# Exploring a minibinder interface through residue replacements

The target is a dinitrogenase iron-molybdenum cofactor biosynthesis domain-containing protein from Pseudomonadota.

Target sequence: MKIAVTSQNFRTVTAHAGKTRRFLIFDISCPCSPREVDRLDLGKEMSFHEFRGSLHPIDGVAALITGGAGEGFRVRMAQRGIELIVTGETDPVQAVIDYTQGIVKPALPHDEHEHRH

Starting minibinder, 73 residues: GSPEYEAKERAENPEIRAIALRYARREDFVSYARLMELLGIEYDPEAQIFLDFLSEFVRDELDKEREERKRLQ

Here is the predicted structure of the unmutated complex.
Amino acid sequence: MKIAVTSQNFRTVTAHAGKTRRFLIFDISCPCSPREVDRLDLGKEMSFHEFRGSLHPIDGVAALITGGAGEGFRVRMAQRGIELIVTGETDPVQAVIDYTQGIVKPALPHDEHEHRH
Amino acid sequence: GSPEYEAKERAENPEIRAIALRYARREDFVSYARLMELLGIEYDPEAQIFLDFLSEFVRDELDKEREERKRLQ
Repeated sequence: MKIAVTSQNFRTVTAHAGKTRRFLIFDISCPCSPREVDRLDLGKEMSFHEFRGSLHPIDGVAALITGGAGEGFRVRMAQRGIELIVTGETDPVQAVIDYTQGIVKPALPHDEHEHRH
Repeated sequence: GSPEYEAKERAENPEIRAIALRYARREDFVSYARLMELLGIEYDPEAQIFLDFLSEFVRDELDKEREERKRLQ
């Protein structure tokens, strides 16, 4: 089972899931020890904001973890069979571990400010 | 040189770039796992640096090609 994390810098969980072009992909066959198995570095037309095709490179993941998403994005992911998780956690590995444990840390006001830096 | 310089120089290799572009044009995206598979590269920290440089080149080329196609339409 695979989990995607939006990560524009490939180091932290980032927000704006609909505009994101970069993803970390984890395998959670061992839930306590997620393994990074891919990185996706997509062209600008492959962000969900721009994307109009039928097949997307993240199709097939069970869940997408992000720091933030616009209205309706959760519905778009559900239509693709992808559970959307919005978290305040900034470390991608810990965010995946949190997911396997059923834990979602709430996003804080300071997390919303990181887009301005 | 440094590991970063050697990784950058390797990512500028025309034969490697041609392989990566052929793949990326066909698949319409860039996946690090697929690049590693095509190039026979095992995962390690230096491979990530090389793949960062190669992926940036490929993404930029695909973006240019799509912008040119839009202009011609």

The binder lays a short strand alongside a target strand, with backbone hydrogen bonds from binder V30 and Y32 to target D41 and R39, respectively. Its fourth helix also meets target D41 and L42, and forms salt bridges with target R21, K44 and E45.

All structures and effects here come from computation, not from experiment. Each round makes replacements in the working design, the best binder so far.

## Round 1

Problem: Binder Y32 rests against target R39 and hydrogen-bonds through its backbone to D38 and R39, while binder E56 grazes target D41. What follows from Y to I at position 32 and E to D at position 56?

Solution: The predicted effect is strongly negative, and both replacements are dropped. No reliable binding arrangement emerges, so contacts cannot explain the loss.

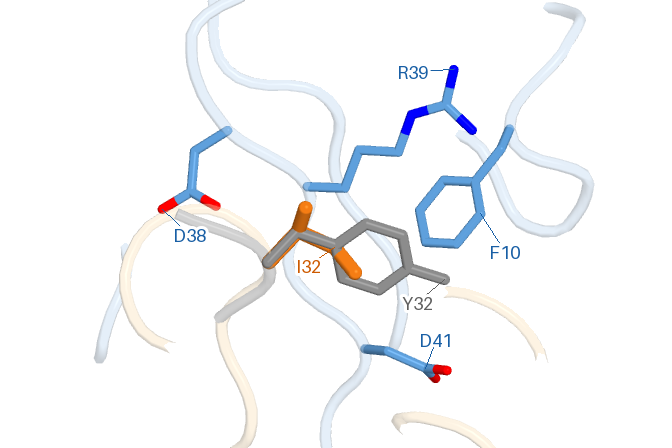
Y to I at position 32, overlaid on the earlier pose, with the old side chain gray, the new one orange and target F10, D38, R39 and D41 blue. In every panel, a dashed line is a polar contact in that particular model; the text counts only contacts that most of the models share.

## Round 2

Problem: Binder loop residue D28 brushes target M46. In the fourth helix, R59 forms a salt bridge with target D41 and touches L42, near target R21 and R22. How do D to K at position 28 and R to Y at position 59 fare?

Solution: Together they have a large positive predicted effect and enter the working design. K28 packs against target M46 and makes a backbone hydrogen bond with G43. Y59 lies along target D41, L42 and G43, hydrogen-bonding to the backbones of D41 and G43. These bonds and reduced repulsion between arginines may outweigh the lost salt bridge from binder D63 to target R21, though neither replacement can be credited alone.

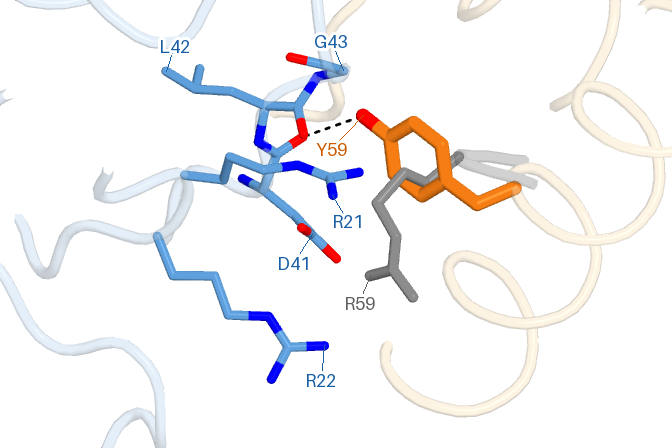
R to Y at position 59, with target R21, R22, D41, L42 and G43.

## Round 3

Problem: Binder E56, in the fourth helix, now has no stable target contact. What does E to D at position 56 do alone?

Solution: The predicted effect is about neutral, so E56 stays. D56 pairs with target R22 but approaches target D41, and attraction and repulsion may cancel. This points to isoleucine as the likelier trouble in round 1.

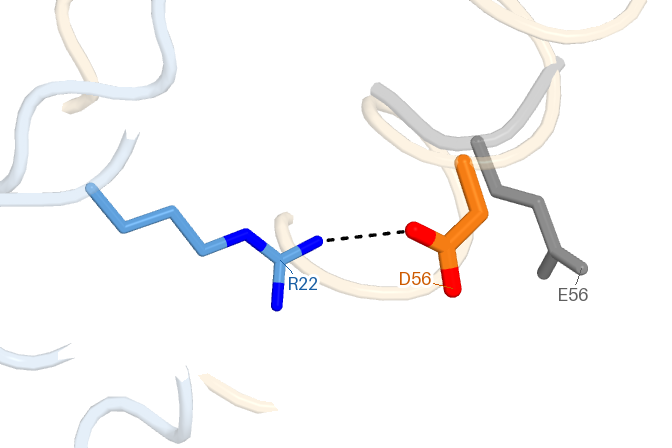
E to D at position 56, beside target R22.

## Round 4

Problem: Binder Y32, in the third helix, now leans on target F10 and R39, and binder Q48 hydrogen-bonds to that arginine. What comes of Y to V at position 32 with Q to E at position 48?

Solution: The pair is set aside, its predicted effect negative. V32 keeps the backbone bonds but loses target F10, while E48 forms salt bridges with target R11 and R39. These and other new contacts may not make up for the missing aromatic ring, although the replacements are not separated.

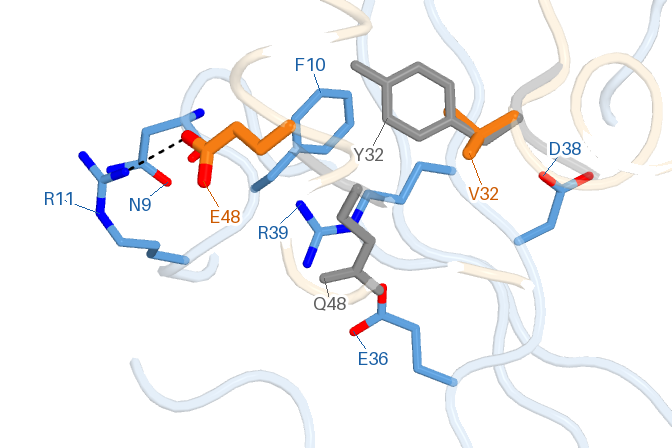
Y to V at position 32 and Q to E at position 48, near target F10, R11, D38 and R39.

## Round 5

Problem: Binder E27 has no lasting target contact, and strand residue F29 sits against target L42 and P57. What happens with E to Q at position 27 and F to S at position 29?

Solution: A large negative predicted effect leaves the working design unchanged. Q27 finds no partner, and S29 reaches target L42 but not P57. Small, polar serine probably covers this hydrophobic patch poorly.

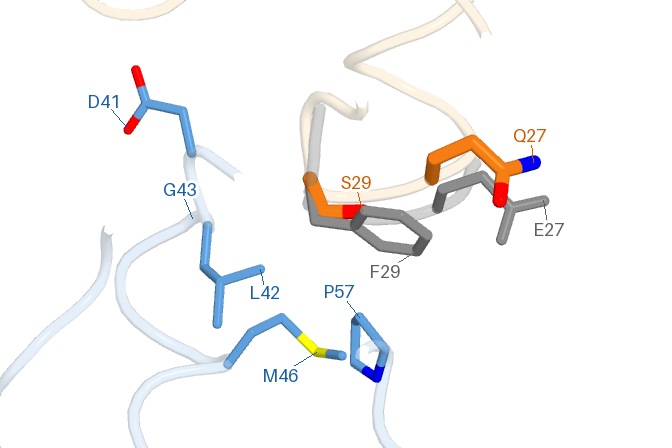
E to Q at position 27 and F to S at position 29, near target L42, M46 and P57.

## Round 6

Problem: Binder loop residue D44 makes no steady contact, while D52 in the fourth helix skims target F10. What results from D to S at position 44 and D to E at position 52?

Solution: The predicted effect is positive, and both are carried forward. E52 forms a salt bridge with target R39, plausibly because glutamate reaches one carbon farther. S44 does not engage the target, but could contribute indirectly.

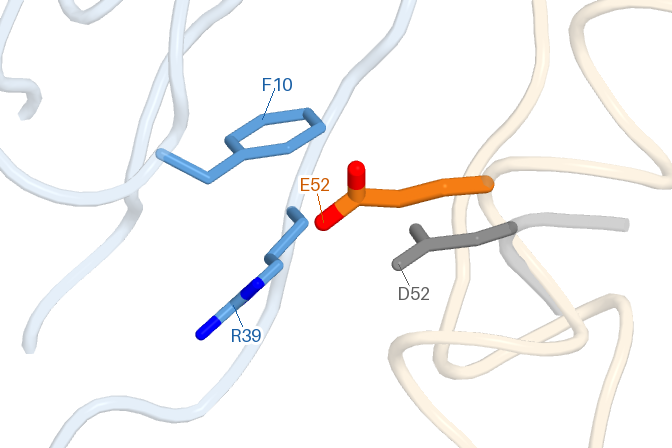
D to E at position 52, with target F10 and R39.

## Round 7

Problem: Binder K28 bonds to the backbone of target G43 and touches M46, while binder Y59 packs and hydrogen-bonds along target D41 to G43. How do K to P at position 28 and Y to M at position 59 compare?

Solution: Their predicted effect is negative, and the pair is discarded. P28 still touches target M46, and M59 meets target D41 and L42, but both positions lose their hydrogen bonds. Proline lacks an amide hydrogen and restricts the backbone, which may prevent pairing with target G43.

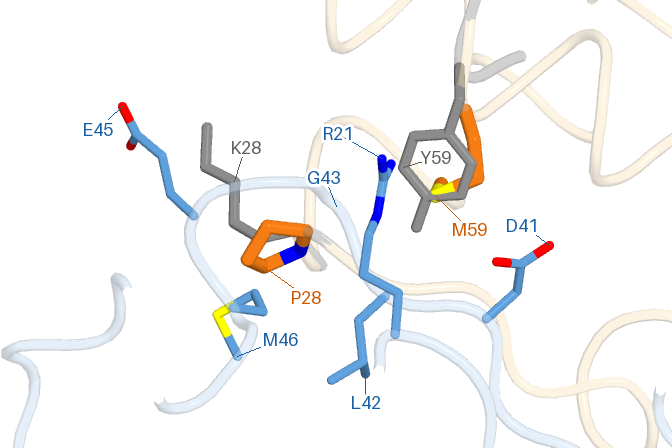
K to P at position 28 and Y to M at position 59, with target D41, L42, G43 and M46.

## Round 8

Problem: Binder E52 pairs with target R39, and R66, farther along the same helix, lightly touches target K44. What is the effect of E to D at position 52 with R to V at position 66?

Solution: It is predicted to be sharply negative, so neither is kept. D52 loses the salt bridge, and V66 has no stable contact. The shorter acid probably accounts for part of the loss, and valine's poor fit to helices may add to it.

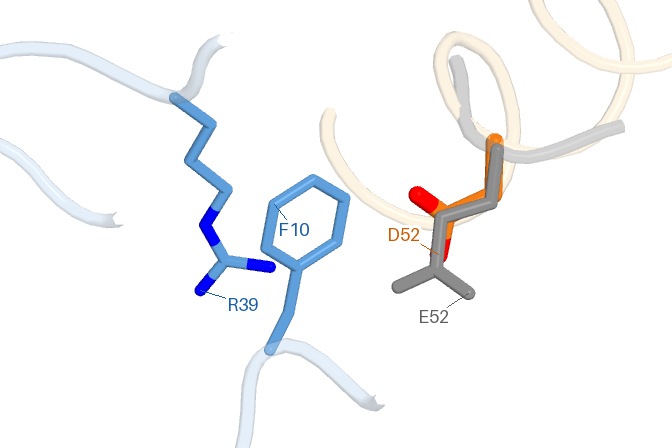
E to D at position 52, with target F10 and R39.

## Round 9

Problem: Binder Y32 lies against target F10 and R39, and binder Y59 against target D41 to G43. What follows from Y to K at position 32 and Y to M at position 59?

Solution: The predicted effect is heavily negative, and the working design stands. The binder cannot be placed with confidence. One possibility is that lysine sacrifices aromatic packing while bringing positive charge toward target R39.

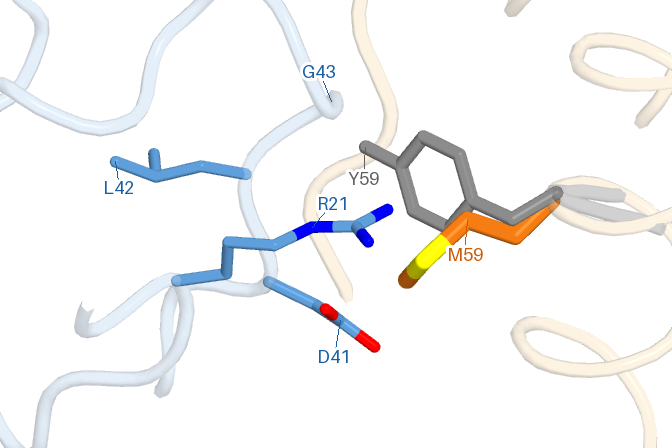
Y to M at position 59, overlaid on the earlier pose beside target R21, D41, L42 and G43.

## Round 10

Problem: S31, in the binder's strand, hydrogen-bonds to target D38. How does S to E at position 31 fare?

Solution: This single replacement has a large negative predicted effect and is rejected. There is no dependable pose to inspect, but exchanging a small hydrogen-bond donor for a longer acid would likely repel target D38.

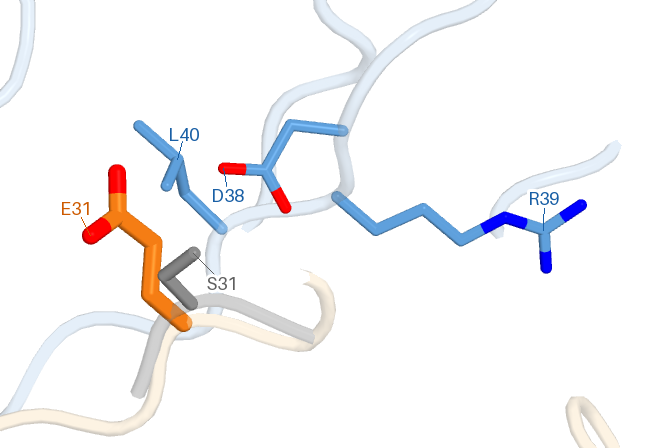
S to E at position 31, overlaid on the earlier pose beside target D38, R39 and L40.

## Round 11

Problem: Binder Q48, in the fourth helix, now only brushes target R39. What does Q to M at position 48 change?

Solution: The predicted effect is negligible, and Q48 remains. M48 packs against target R39, but binder K28 loses its contacts with target G43 and M46, perhaps offsetting any benefit.

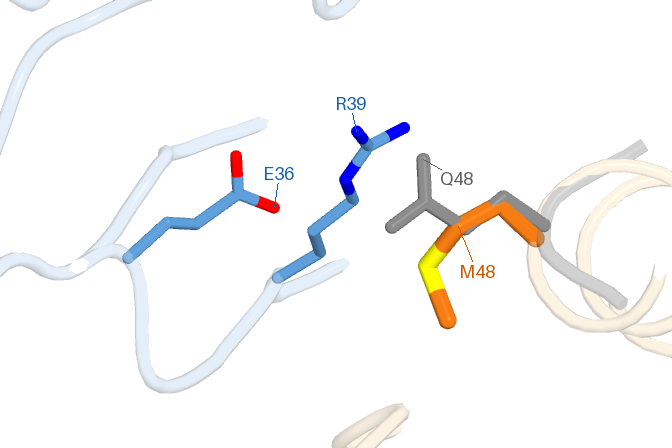
Q to M at position 48, with target E36 and R39.

## Round 12

Problem: Binder F29 covers target L40, L42 and P57, while binder V30 pairs backbones with target D41. What happens with F to S at position 29 and V to E at position 30?

Solution: Neither is retained, because the predicted effect is strongly negative, with no trustworthy pose. Losing the ring may hurt, as round 5 suggests, and E30 may put a like charge near target D41.

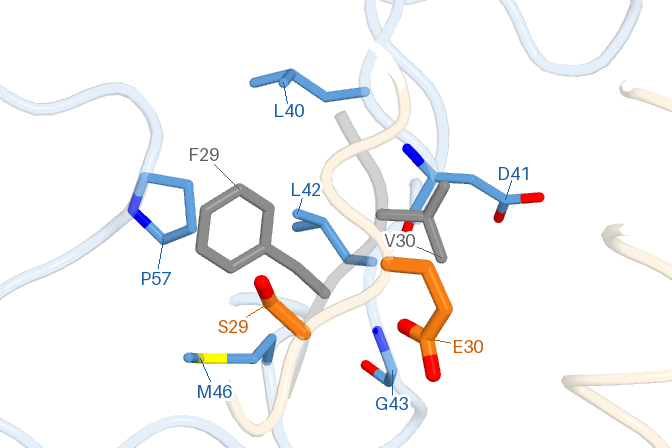
F to S at position 29 and V to E at position 30, overlaid on the earlier pose near target L40, D41, L42 and P57.

## Round 13

Problem: Binder Y59 packs along target D41 to G43 and hydrogen-bonds to that backbone. What does Y to M at position 59 do by itself?

Solution: The predicted effect is positive, and M59 joins the working design. It packs against target D41 and L42 without the hydrogen bonds. Binder D63 regains its salt bridge to target R21, and binder K28 and R66 settle against target E45 and K44, respectively. Flexible methionine may let the helix seat better. The losses in rounds 7 and 9 therefore probably stem from binder P28 and K32.

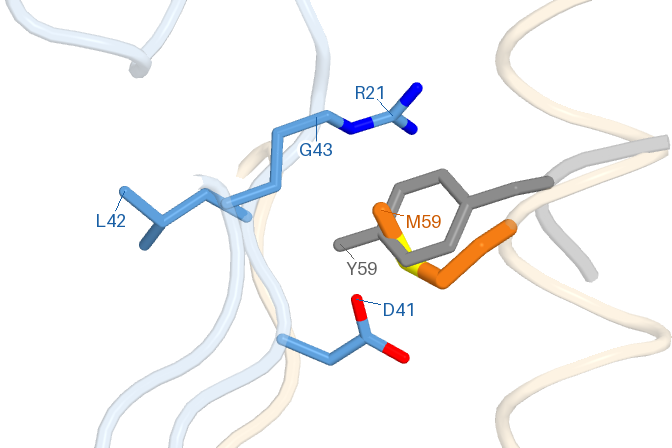
Y to M at position 59, with target R21, D41, L42 and G43.

## Round 14

Problem: Binder D63 reaches from the fourth helix to pair with target R21. What results from D to G at position 63?

Solution: With a negative predicted effect, the replacement is dropped. G63 loses the salt bridge and may also loosen the helix. A new bridge from binder R66 to target E45 apparently does not compensate.

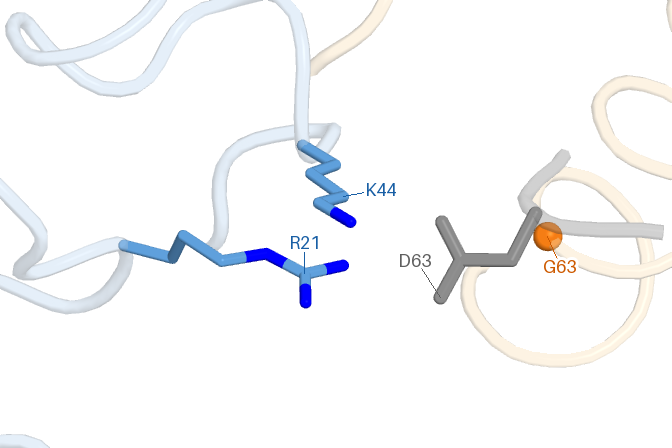
D to G at position 63, with target R21 and K44.

## Round 15

Problem: Binder F29 contacts target L42 and P57, and binder Q48 rests on target R39. How do F to K at position 29 and Q to T at position 48 fare?

Solution: The predicted effect is negative, and the working design holds. Both new residues keep the same partners, so contacts alone do not explain this. Lysine may suit the nonpolar patch less well than phenylalanine.

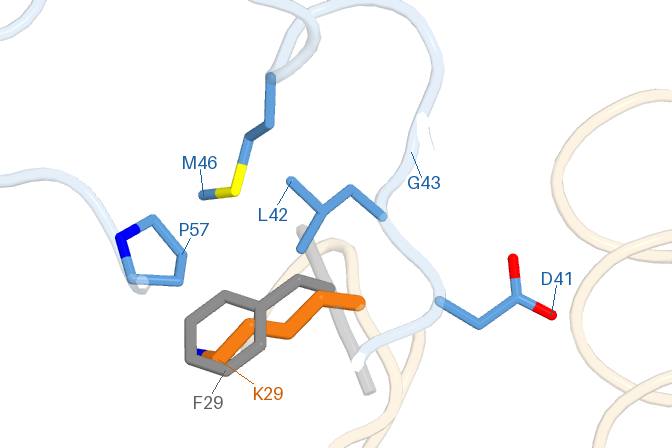
F to K at position 29, near target L42 and P57.

## Round 16

Problem: Binder F29 sits on target L42 and P57, while binder R66 touches target K44 and forms a salt bridge with target E50. What comes of F to Q at position 29 and R to A at position 66?

Solution: This pair's predicted effect is negative, and it is not adopted. Q29 keeps both neighbours, A66 loses its contacts, and binder Q48 leaves target R39. A more polar position 29, the missing salt bridge, or both could be responsible.

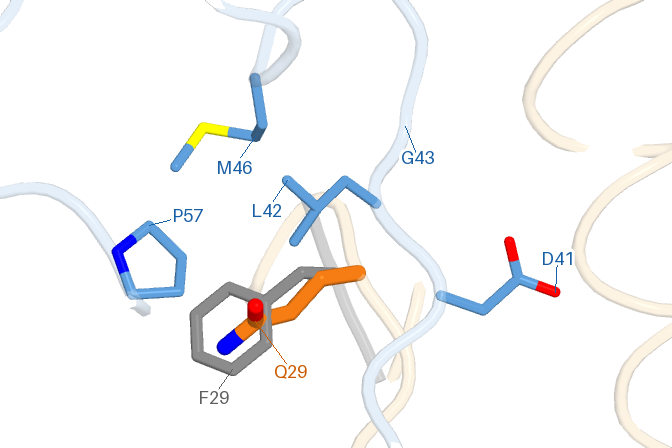
F to Q at position 29, near target L42 and P57.

## What the predictions favor

The best design is that of round 13, with a large positive predicted effect relative to the start. It carries K28, S44, E52 and M59.

Final sequence: GSPEYEAKERAENPEIRAIALRYARREKFVSYARLMELLGIEYSPEAQIFLEFLSEFVMDELDKEREERKRLQ

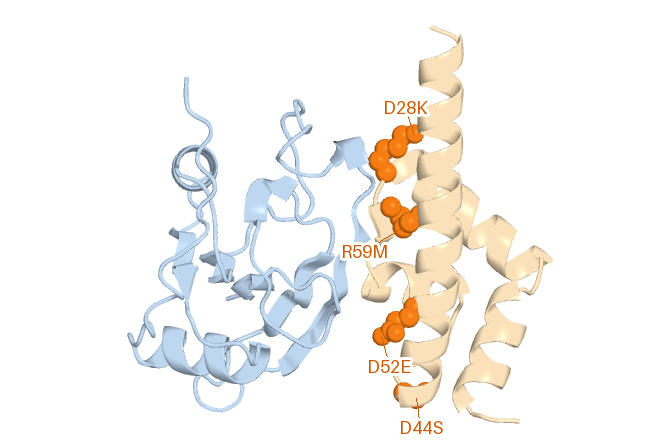
The whole final complex, with the target pale blue, the binder pale orange and side chains that differ from the start as orange spheres.

The predictions favor a binder whose positions 28 to 33 hydrogen-bond through their backbone along target D38 to G43. Within that stretch, they prefer phenylalanine at 29 against target L42 and P57, a small donor such as serine at 31 for target D38, and aromatic tyrosine at 32 against target F10 and R39.

On the binder's fourth helix, they favor glutamate at 52 to reach target R39, flexible, uncharged methionine at 59 over target D41 and L42, aspartate at 63 for target R21, and probably arginine at 66 for target K44 and E50. Methionine at 48 and aspartate at 56 make little predicted difference.

They disfavor glutamate at binder position 31 and glycine at 63. Less directly, paired replacements argue against proline at 28, polar or charged residues at 29, losing the ring at 32, and shortening 52 or 66.